Designing an antibody Fv against the helical face of KhpA

How can an antibody cover a patch of nonpolar helix surface while accommodating the charged side chains around it? That is the problem posed by this site on KhpA, an RNA-binding protein from Clostridia, where leucine, phenylalanine, valine and several alanines lie alongside lysine and arginine.

Target sequence: MSELVLFIAKSLVDNPDAVSVETKQDGDYTVIELHVAEGDMGKVIGKQGRIAKAIRTVVKAASVRENKKYMVEIA

Starting Fv: VH: EVQLEESGPELVKPGASVKISCKASGYAFVLSRMNWLRQKPGQGLEWIGWVITIIIYRNEKFKDKATLTADTSSSIVYMHLSSLTSDDNAVYFCTRTDLTDGMTYWGEGTLLTVSS VL: DILMTQTPLSLPVSLGDQASISCRSSQSLEDEDGIFPLEWYLQKPGQSPTLLIYKGTDRASGVPDRFSGSGSGTDFTLKISRVEAEDLGVYYCFQNTLLPSTFGAGTKLEVK

Here is the predicted structure of the unmutated complex.
Amino acid sequence: MSELVLFIAKSLVDNPDAVSVETKQDGDYTVIELHVAEGDMGKVIGKQGRIAKAIRTVVKAASVRENKKYMVEIA
Amino acid sequence: EVQLEESGPELVKPGASVKISCKASGYAFVLSRMNWLRQKPGQGLEWIGWVITIIIYRNEKFKDKATLTADTSSSIVYMHLSSLTSDDNAVYFCTRTDLTDGMTYWGEGTLLTVSS
Amino acid sequence: DILMTQTPLSLPVSLGDQASISCRSSQSLEDEDGIFPLEWYLQKPGQSPTLLIYKGTDRASGVPDRFSGSGSGTDFTLKISRVEAEDLGVYYCFQNTLLPSTFGAGTKLEVK
């Protein structure tokens, strides 16, 4: 899952070398923390959060096969 | 503009295999849901599977018939259909959903004819 | 698999009538955000289907106001307030969140 989020984020940003992903457990959820360069924050959030929502939709689609719960946080 | 460029019509013999392609353009492929569907003559729509970024799900109904693959660098999805019979005669559609807004666009379809 | 049951399968109308097409799923389609990811498509004769409604209620770009989607849980409805000749064809509902994704059998809207 973190490799998927990393792959997507690197495709969207100007500085892919600054992209990193960390995971932690929060109750039933595995939280995927996405970090990007400060100047790339708008490229992963998008206007009205549309890009962030799309990323979460991709993660949700991937997780349905595994019957697992994930959250994506963009920091 | 969003465009889907599907491979052209196929005429094949029974027992053969075919690989159908769908190239997407116009926006980021990594945020697309690409579907494959079929419509047999005079019948309704059947969902074959989707490709989302690099994730593939194929309907279990088609486990012995269809294999989905993708080339994300070229924005192309493929469907390989094997052991073809006249029961596989159909139009095969590719669709693309933009996951940022939920809009879905349809290709013109690829006509597959398996000769008797 | 989620069964999508459309009624009626054939809907003869006079132009200018209101039309109503029902779609019922064998399981609830509500996602974690409380959104029902049900789509409605129209296939005109000899053409590819086109999207009319997504997320249960949202009209696709260029779709006239006379089309509306509604519903909750397992029961969904597409309404056409005043049927025009360009609206004739086969209507499909489609669920795209629960695997495998499934279509209804279609409803043919045709002139009496």

All structures and binding changes here are computed predictions, not measurements. Binder residues carry H: or L: for the heavy or light chain, target residues have no prefix, and numbering is sequential along each chain. Each trial is compared with the parent sequence, meaning the best design so far.

Trial 1. H:Leu99, in CDR-H3, rests against Ala54 and Thr57 on a target helix. Where does H:L99G stand relative to the parent sequence in predicted binding?

Prediction: Far ahead, and the substitution is carried forward. Glycine only grazes Thr57, but H:Leu31 now reaches Ile55 and H:Ile52 reaches Leu4, which H:Thr53 gives up. Removing the side chain probably lets the neighbouring loops settle more closely onto the helices.

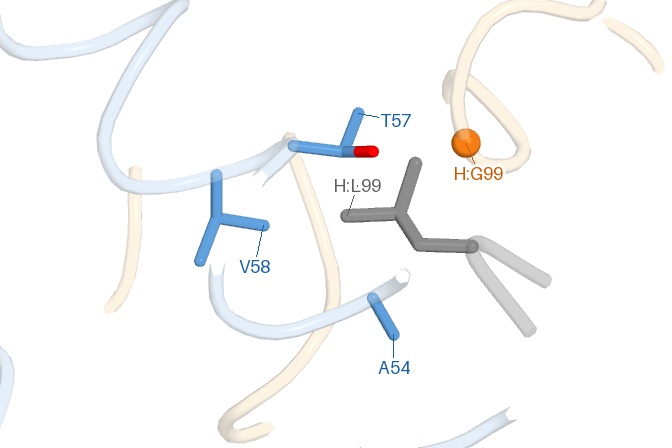
H:L99G beside Ala54, Thr57 and Val58, with the old residue in gray, the new one in orange and the target residues in blue. Throughout, dashed lines are the polar contacts of just the one model drawn; the text goes by what most predictions agree on, which may be fewer bonds.

Trial 2. H:Ile54, in CDR-H2, lies against Glu3, Leu4 and Phe7 on the target's first helix. Would you expect H:I54V to help the binder engage?

Prediction: No, it should hinder engagement, and the parent sequence stays. Valine keeps only the contact with Phe7. Being a carbon shorter, it seems unable to span the patch that isoleucine covers.

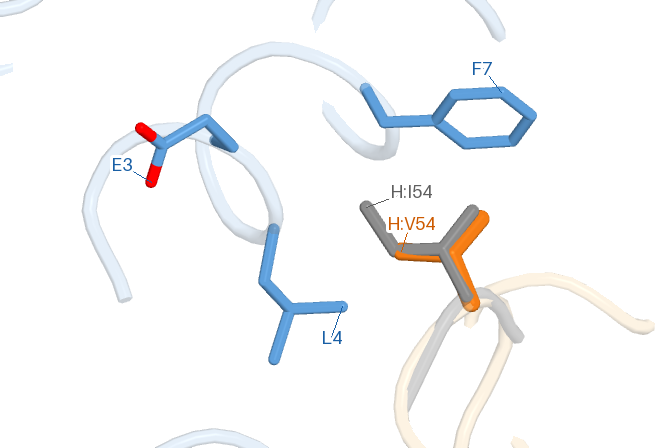
H:I54V with target residues Glu3, Leu4 and Phe7.

Trial 3. H:Gly102, in CDR-H3, has no consistent contact with the target. If H:G102D were the only difference, would modelled binding remain the same?

Prediction: No, it would increase, and aspartate joins the parent sequence. It merely brushes Thr57, which hardly explains the gain. A negative charge may suit this helix, which carries Arg50, Lys53 and Lys60, or replacing glycine may steady the loop.

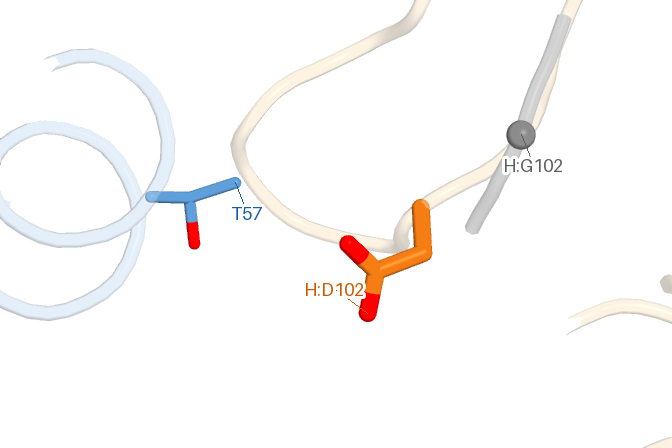
H:G102D near target Thr57, with the old binder laid onto the new pose.

Trial 4. H:Arg33, in CDR-H1, leans on Ala61, while H:Asp102 skims Thr57. Is the H:R33W + H:D102S version expected to be a better binder than the parent sequence?

Prediction: No, it is a much poorer binder and is dropped. No reliable bound arrangement emerges. A rigid indole may crowd the helix near Ala61, and serine removes a possibly useful charge, but the two effects cannot be separated.

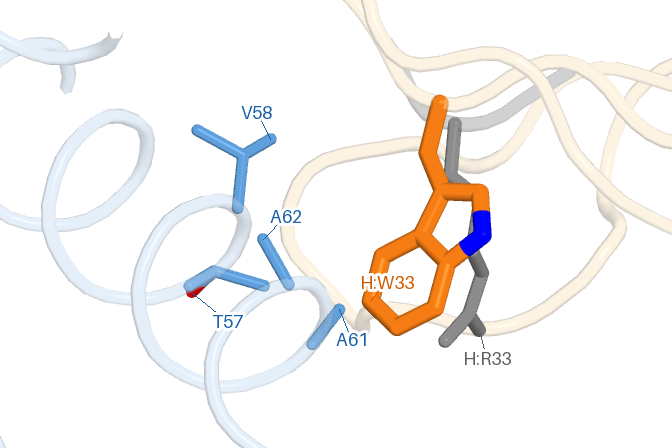
H:R33W laid onto the earlier pose, beside target Thr57, Val58, Ala61 and Ala62.

Trial 5. H:Thr53, in CDR-H2, touches Phe7, and L:Leu99, in CDR-L3, sits against Val64 and Arg65. Would H:T53V + L:L99Y tighten or loosen the predicted grip?

Prediction: Loosen it greatly, so neither is kept. The valine touches both Leu4 and Phe7. The tyrosine stays on Val64 and hydrogen bonds to the Ala61 backbone, but leaves Arg65. These contacts do not clearly account for so large a loss, and either substitution could be responsible.

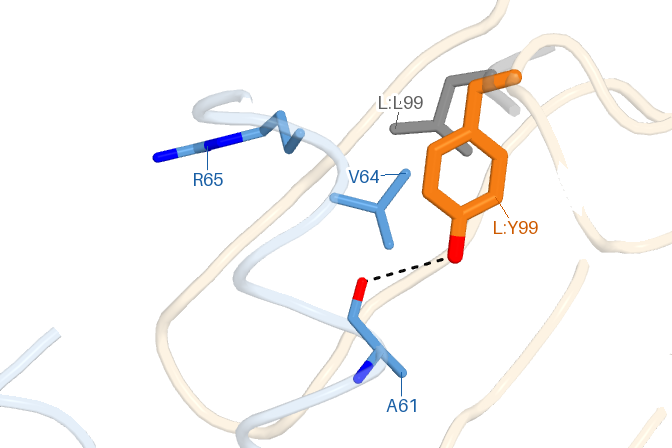
L:L99Y with target residues Ala61, Val64 and Arg65.

Trial 6. H:Met103, in CDR-H3, makes no lasting contact with the target. Is the effect of H:M103E on computed affinity positive, negative or null?

Prediction: About null, and methionine stays. Glutamate does not engage the target either, suggesting that an added negative charge offers little at a position away from the contact surface.

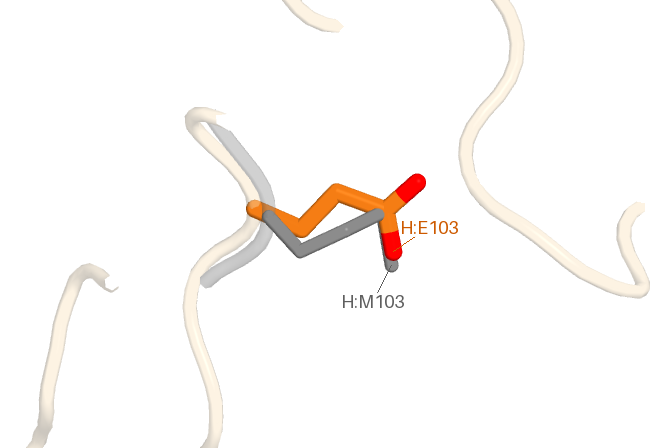
H:M103E, with no target residue close enough to be drawn.

Trial 7. H:Ile54 covers Glu3, Leu4 and Phe7. Where does H:I54Y stand against the parent sequence in predicted binding?

Prediction: Far behind, and it is set aside. Tyrosine touches Leu4 and Phe7 and hydrogen bonds to the Leu4 backbone, but the binder shifts, and H:Trp50 and H:Ile55 both lose Arg65. Making room for the ring apparently costs more elsewhere than the new bond returns.

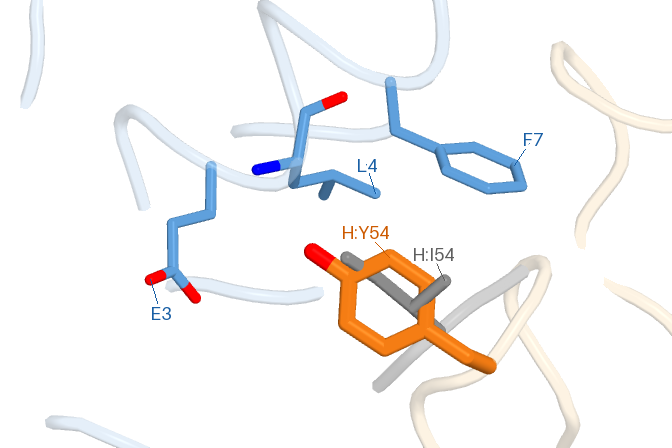
H:I54Y with target residues Glu3, Leu4 and Phe7.

Trial 8. H:Ile54 meets Glu3, Leu4 and Phe7, while H:Gly99 lies just within reach of Lys53, Ala54 and Thr57. Would you expect H:I54V + H:G99Q to help engagement?

Prediction: No, the pair should hinder it severely, and the parent sequence stands. Valine again holds only Phe7, and the glutamine residue forms a backbone hydrogen bond with Thr57. Valine alone does less harm in trial 2, on an earlier parent, so renewed bulk at H:99 probably adds to the loss.

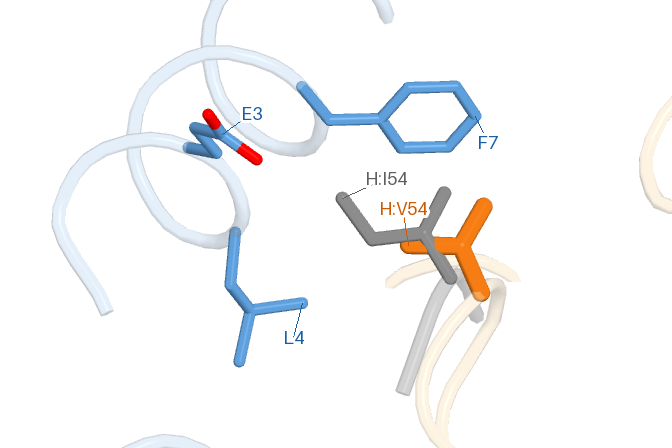
The H:I54V substitution of this pair, with target Glu3, Leu4 and Phe7.

Trial 9. H:Ile54 offers a purely hydrocarbon side chain to Glu3, Leu4 and Phe7. If H:I54D were the only difference, would modelled binding remain the same?

Prediction: No, it would decrease sharply, so isoleucine remains. The variant cannot be placed on the target with confidence. Aspartate would presumably have to shed water to lie against Leu4 and Phe7, while also facing the like charge of Glu3.

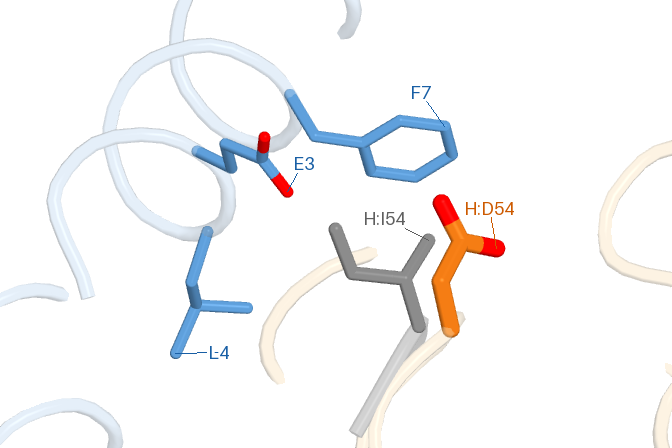
H:I54D laid onto the earlier pose, beside target Glu3, Leu4 and Phe7.

Trial 10. H:Gly99 makes only glancing contact with Lys53, Ala54 and Thr57. With H:Asp102 now present, is the H:G99L version expected to be the better binder?

Prediction: No, it is far poorer, and glycine stays. Leucine regains Ala54 and Thr57 and makes a backbone hydrogen bond with Lys53. Elsewhere H:Ile52 gains Val58 and H:Ile55 gains Ala62, but H:Val30 loses Ile8, and H:Trp50 loses Ala62 and Arg65. As trial 1 suggests, a large side chain here can make local contacts while spoiling how the other loops sit.

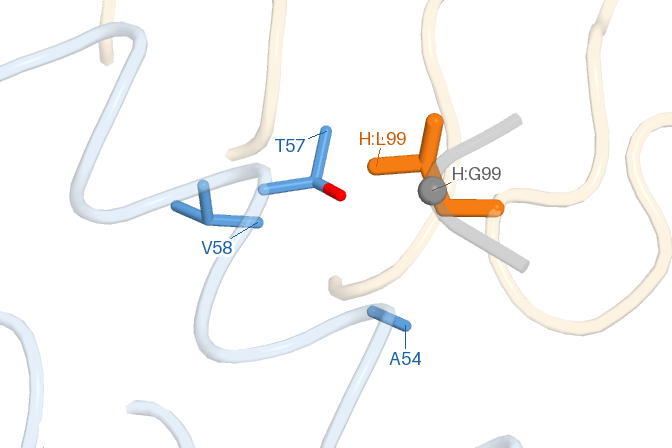
H:G99L with target residues Ala54, Thr57 and Val58.

Trial 11. H:Ile55, in CDR-H2, touches Leu4 and Arg65. Would H:I55V tighten or loosen the predicted grip?

Prediction: Neither, likely, and the parent sequence is unchanged. Valine reaches the same residues, so the extra carbon seems dispensable here, unlike at neighbouring H:Ile54.

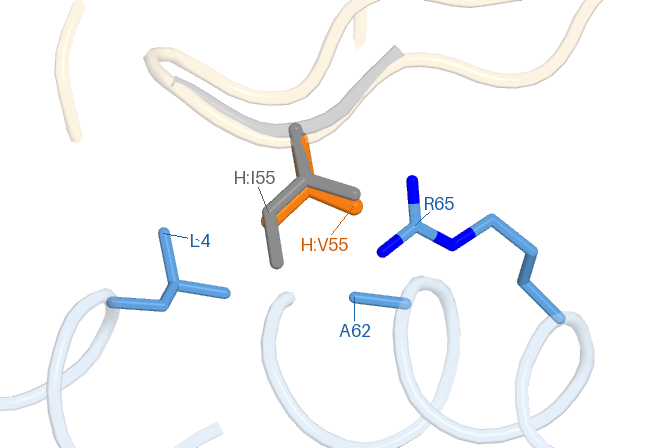
H:I55V with target residues Leu4, Ala62 and Arg65.

Trial 12. H:Leu31, in CDR-H1, nestles among Ile51, Ala54 and Ile55. Is the effect of H:L31P on computed affinity positive, negative or null?

Prediction: Strongly negative, and leucine is retained. Proline has no stable contact with the target, and the binder adopts a different pose. Its short ring probably cannot reach this nonpolar cluster, and its constrained backbone may also reshape the loop.

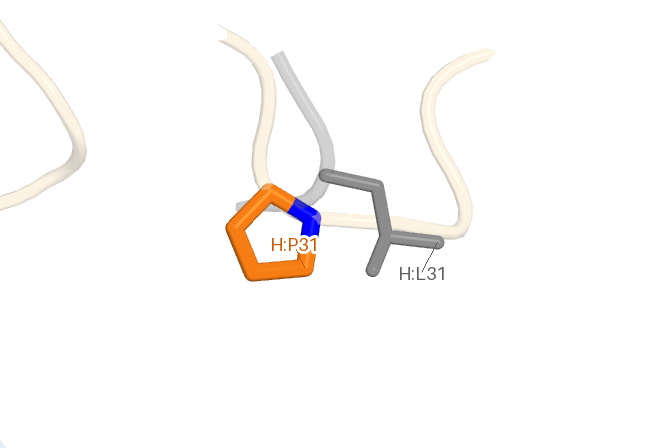
H:L31P with the old binder laid onto the new pose and no target residue near enough to be drawn.

Trial 13. H:Arg33 rests on Ala61, and H:Ile56, in CDR-H2, has a backbone hydrogen bond with Arg65. Where does H:R33I + H:I56T stand in predicted binding?

Prediction: Ahead of the parent sequence, and both substitutions are carried forward. H:Ile33 touches Val58 as well as Ala61, while H:Thr56 preserves the backbone bond. Trading a positive side chain for a nonpolar one plausibly suits this hydrophobic spot on a basic helix, though neither substitution is tested alone.

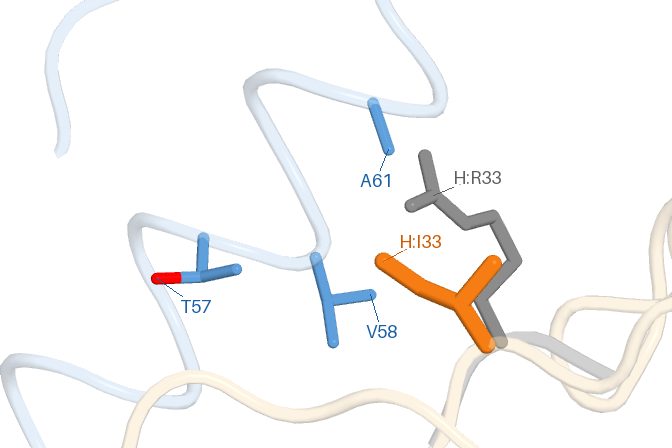
H:R33I with target residues Thr57, Val58 and Ala61.

Trial 14. H:Tyr57, in CDR-H2, lies against Arg65. Would you expect H:Y57K to help the binder engage?

Prediction: No, it should hinder engagement greatly, and tyrosine stays. Lysine puts a positive charge near Arg65, which H:Trp50 and H:Ile55 no longer touch, and H:Leu31 loses Leu12. An aromatic ring is a good partner for arginine, so swapping it for a repelling charge probably unsettles the wider interface.

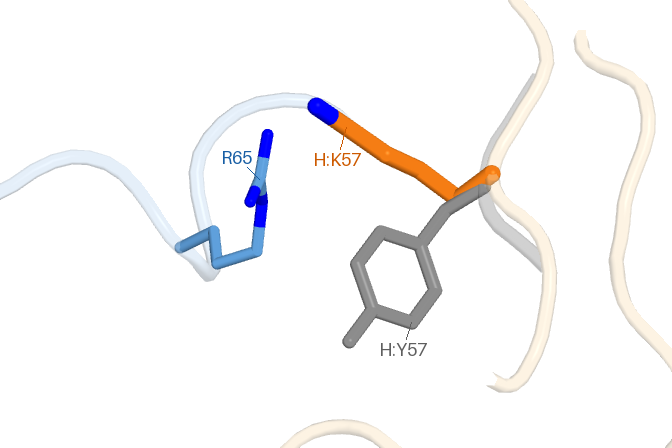
H:Y57K beside target Arg65.

Trial 15. H:Trp50, in CDR-H2, covers Ala62 and Arg65. If H:W50Y were the only difference, would modelled binding remain the same?

Prediction: No, it would decrease, so tryptophan is kept. Tyrosine exchanges those contacts for a hydrogen bond to the Ala61 backbone. The broad face of the indole seems to be worth more than that bond.

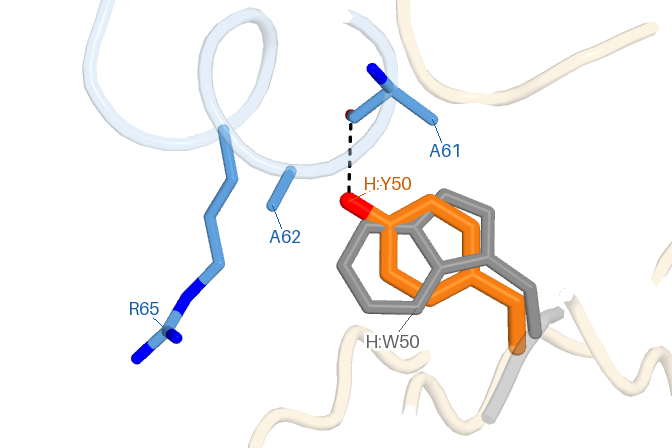
H:W50Y with target residues Ala61, Ala62 and Arg65.

Trial 16. H:Leu31 now sits among Leu12, Ile51, Ala54 and Ile55, and H:Ile33 meets Val58 and Ala61. Is the H:L31Q + H:I33L version expected to be a better binder than the parent sequence?

Prediction: No, it is much poorer and is discarded. Its position on the target is too uncertain to assign contacts. Burying a polar amide in the nonpolar cluster is a likely cause, although the altered branching at H:33 may contribute.

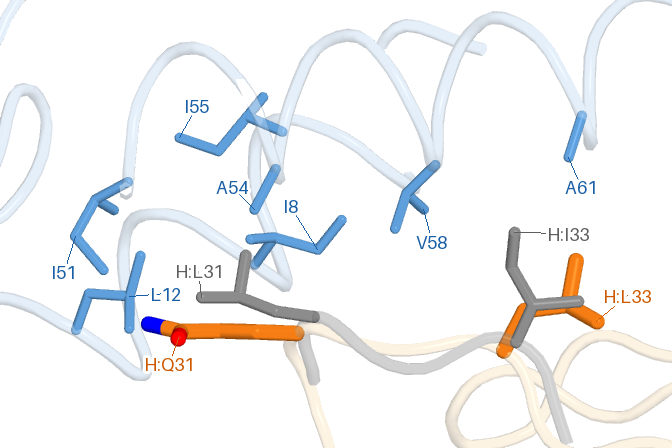
H:L31Q + H:I33L laid onto the earlier pose, with target residues including Leu12, Ile51, Ile55, Val58 and Ala61.

Trial 17. H:Leu31 links Leu12 on one helix with Ile51, Ala54 and Ile55 on another. Would H:L31Y tighten or loosen the predicted grip?

Prediction: Loosen it greatly, and leucine stays. No dependable pose is found. Tyrosine is probably too long and rigid for the space that leucine fills, and its hydroxyl would face nonpolar neighbours.

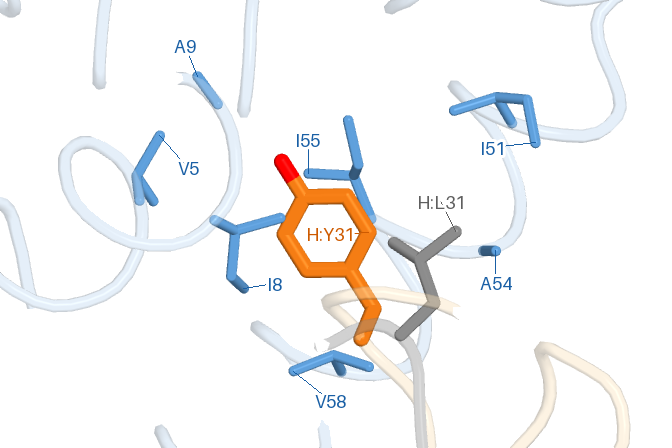
H:L31Y laid onto the earlier pose, with target residues including Ile8, Ile51, Ala54 and Ile55.

The best design overall comes from trial 13. It carries H:R33I + H:I56T + H:L99G + H:G102D, has a confidently modelled interface, and is predicted to bind far better than the starting Fv.

Final Fv: VH: EVQLEESGPELVKPGASVKISCKASGYAFVLSIMNWLRQKPGQGLEWIGWVITIITYRNEKFKDKATLTADTSSSIVYMHLSSLTSDDNAVYFCTRTDGTDDMTYWGEGTLLTVSS VL: DILMTQTPLSLPVSLGDQASISCRSSQSLEDEDGIFPLEWYLQKPGQSPTLLIYKGTDRASGVPDRFSGSGSGTDFTLKISRVEAEDLGVYYCFQNTLLPSTFGAGTKLEVK

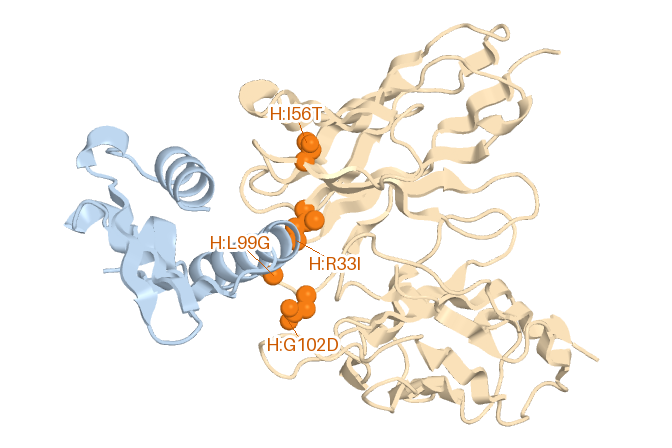
The whole final complex, with the target in pale blue, the binder in pale orange and the side chains that differ from the start as orange spheres.

What does this target want from a binder? The predictions favor a closely fitted aliphatic core: leucine at H:31 among Leu12, Ile51, Ala54 and Ile55, and isoleucine at H:54 across Glu3, Leu4 and Phe7. Isoleucine at H:33 extends that core over Val58 and Ala61, though its benefit is seen only together with H:Thr56. At H:55, isoleucine and valine serve about equally. Around Arg65, the predictions favor aromatic faces, with tryptophan at H:50 and tyrosine at H:57.

In CDR-H3 they favor glycine at H:99 and aspartate at H:102, which forms a salt bridge with Lys53 in the final model. L:Asp31 and L:Asp33 pair similarly with Lys60, although no trial tests them.

The predictions argue against bulk at H:99, proline or tyrosine at H:31 (and probably glutamine), a shorter, charged or aromatic side chain at H:54, and a positive charge beside Arg65. A new hydrogen bond does not appear to repay lost packing on this face of KhpA.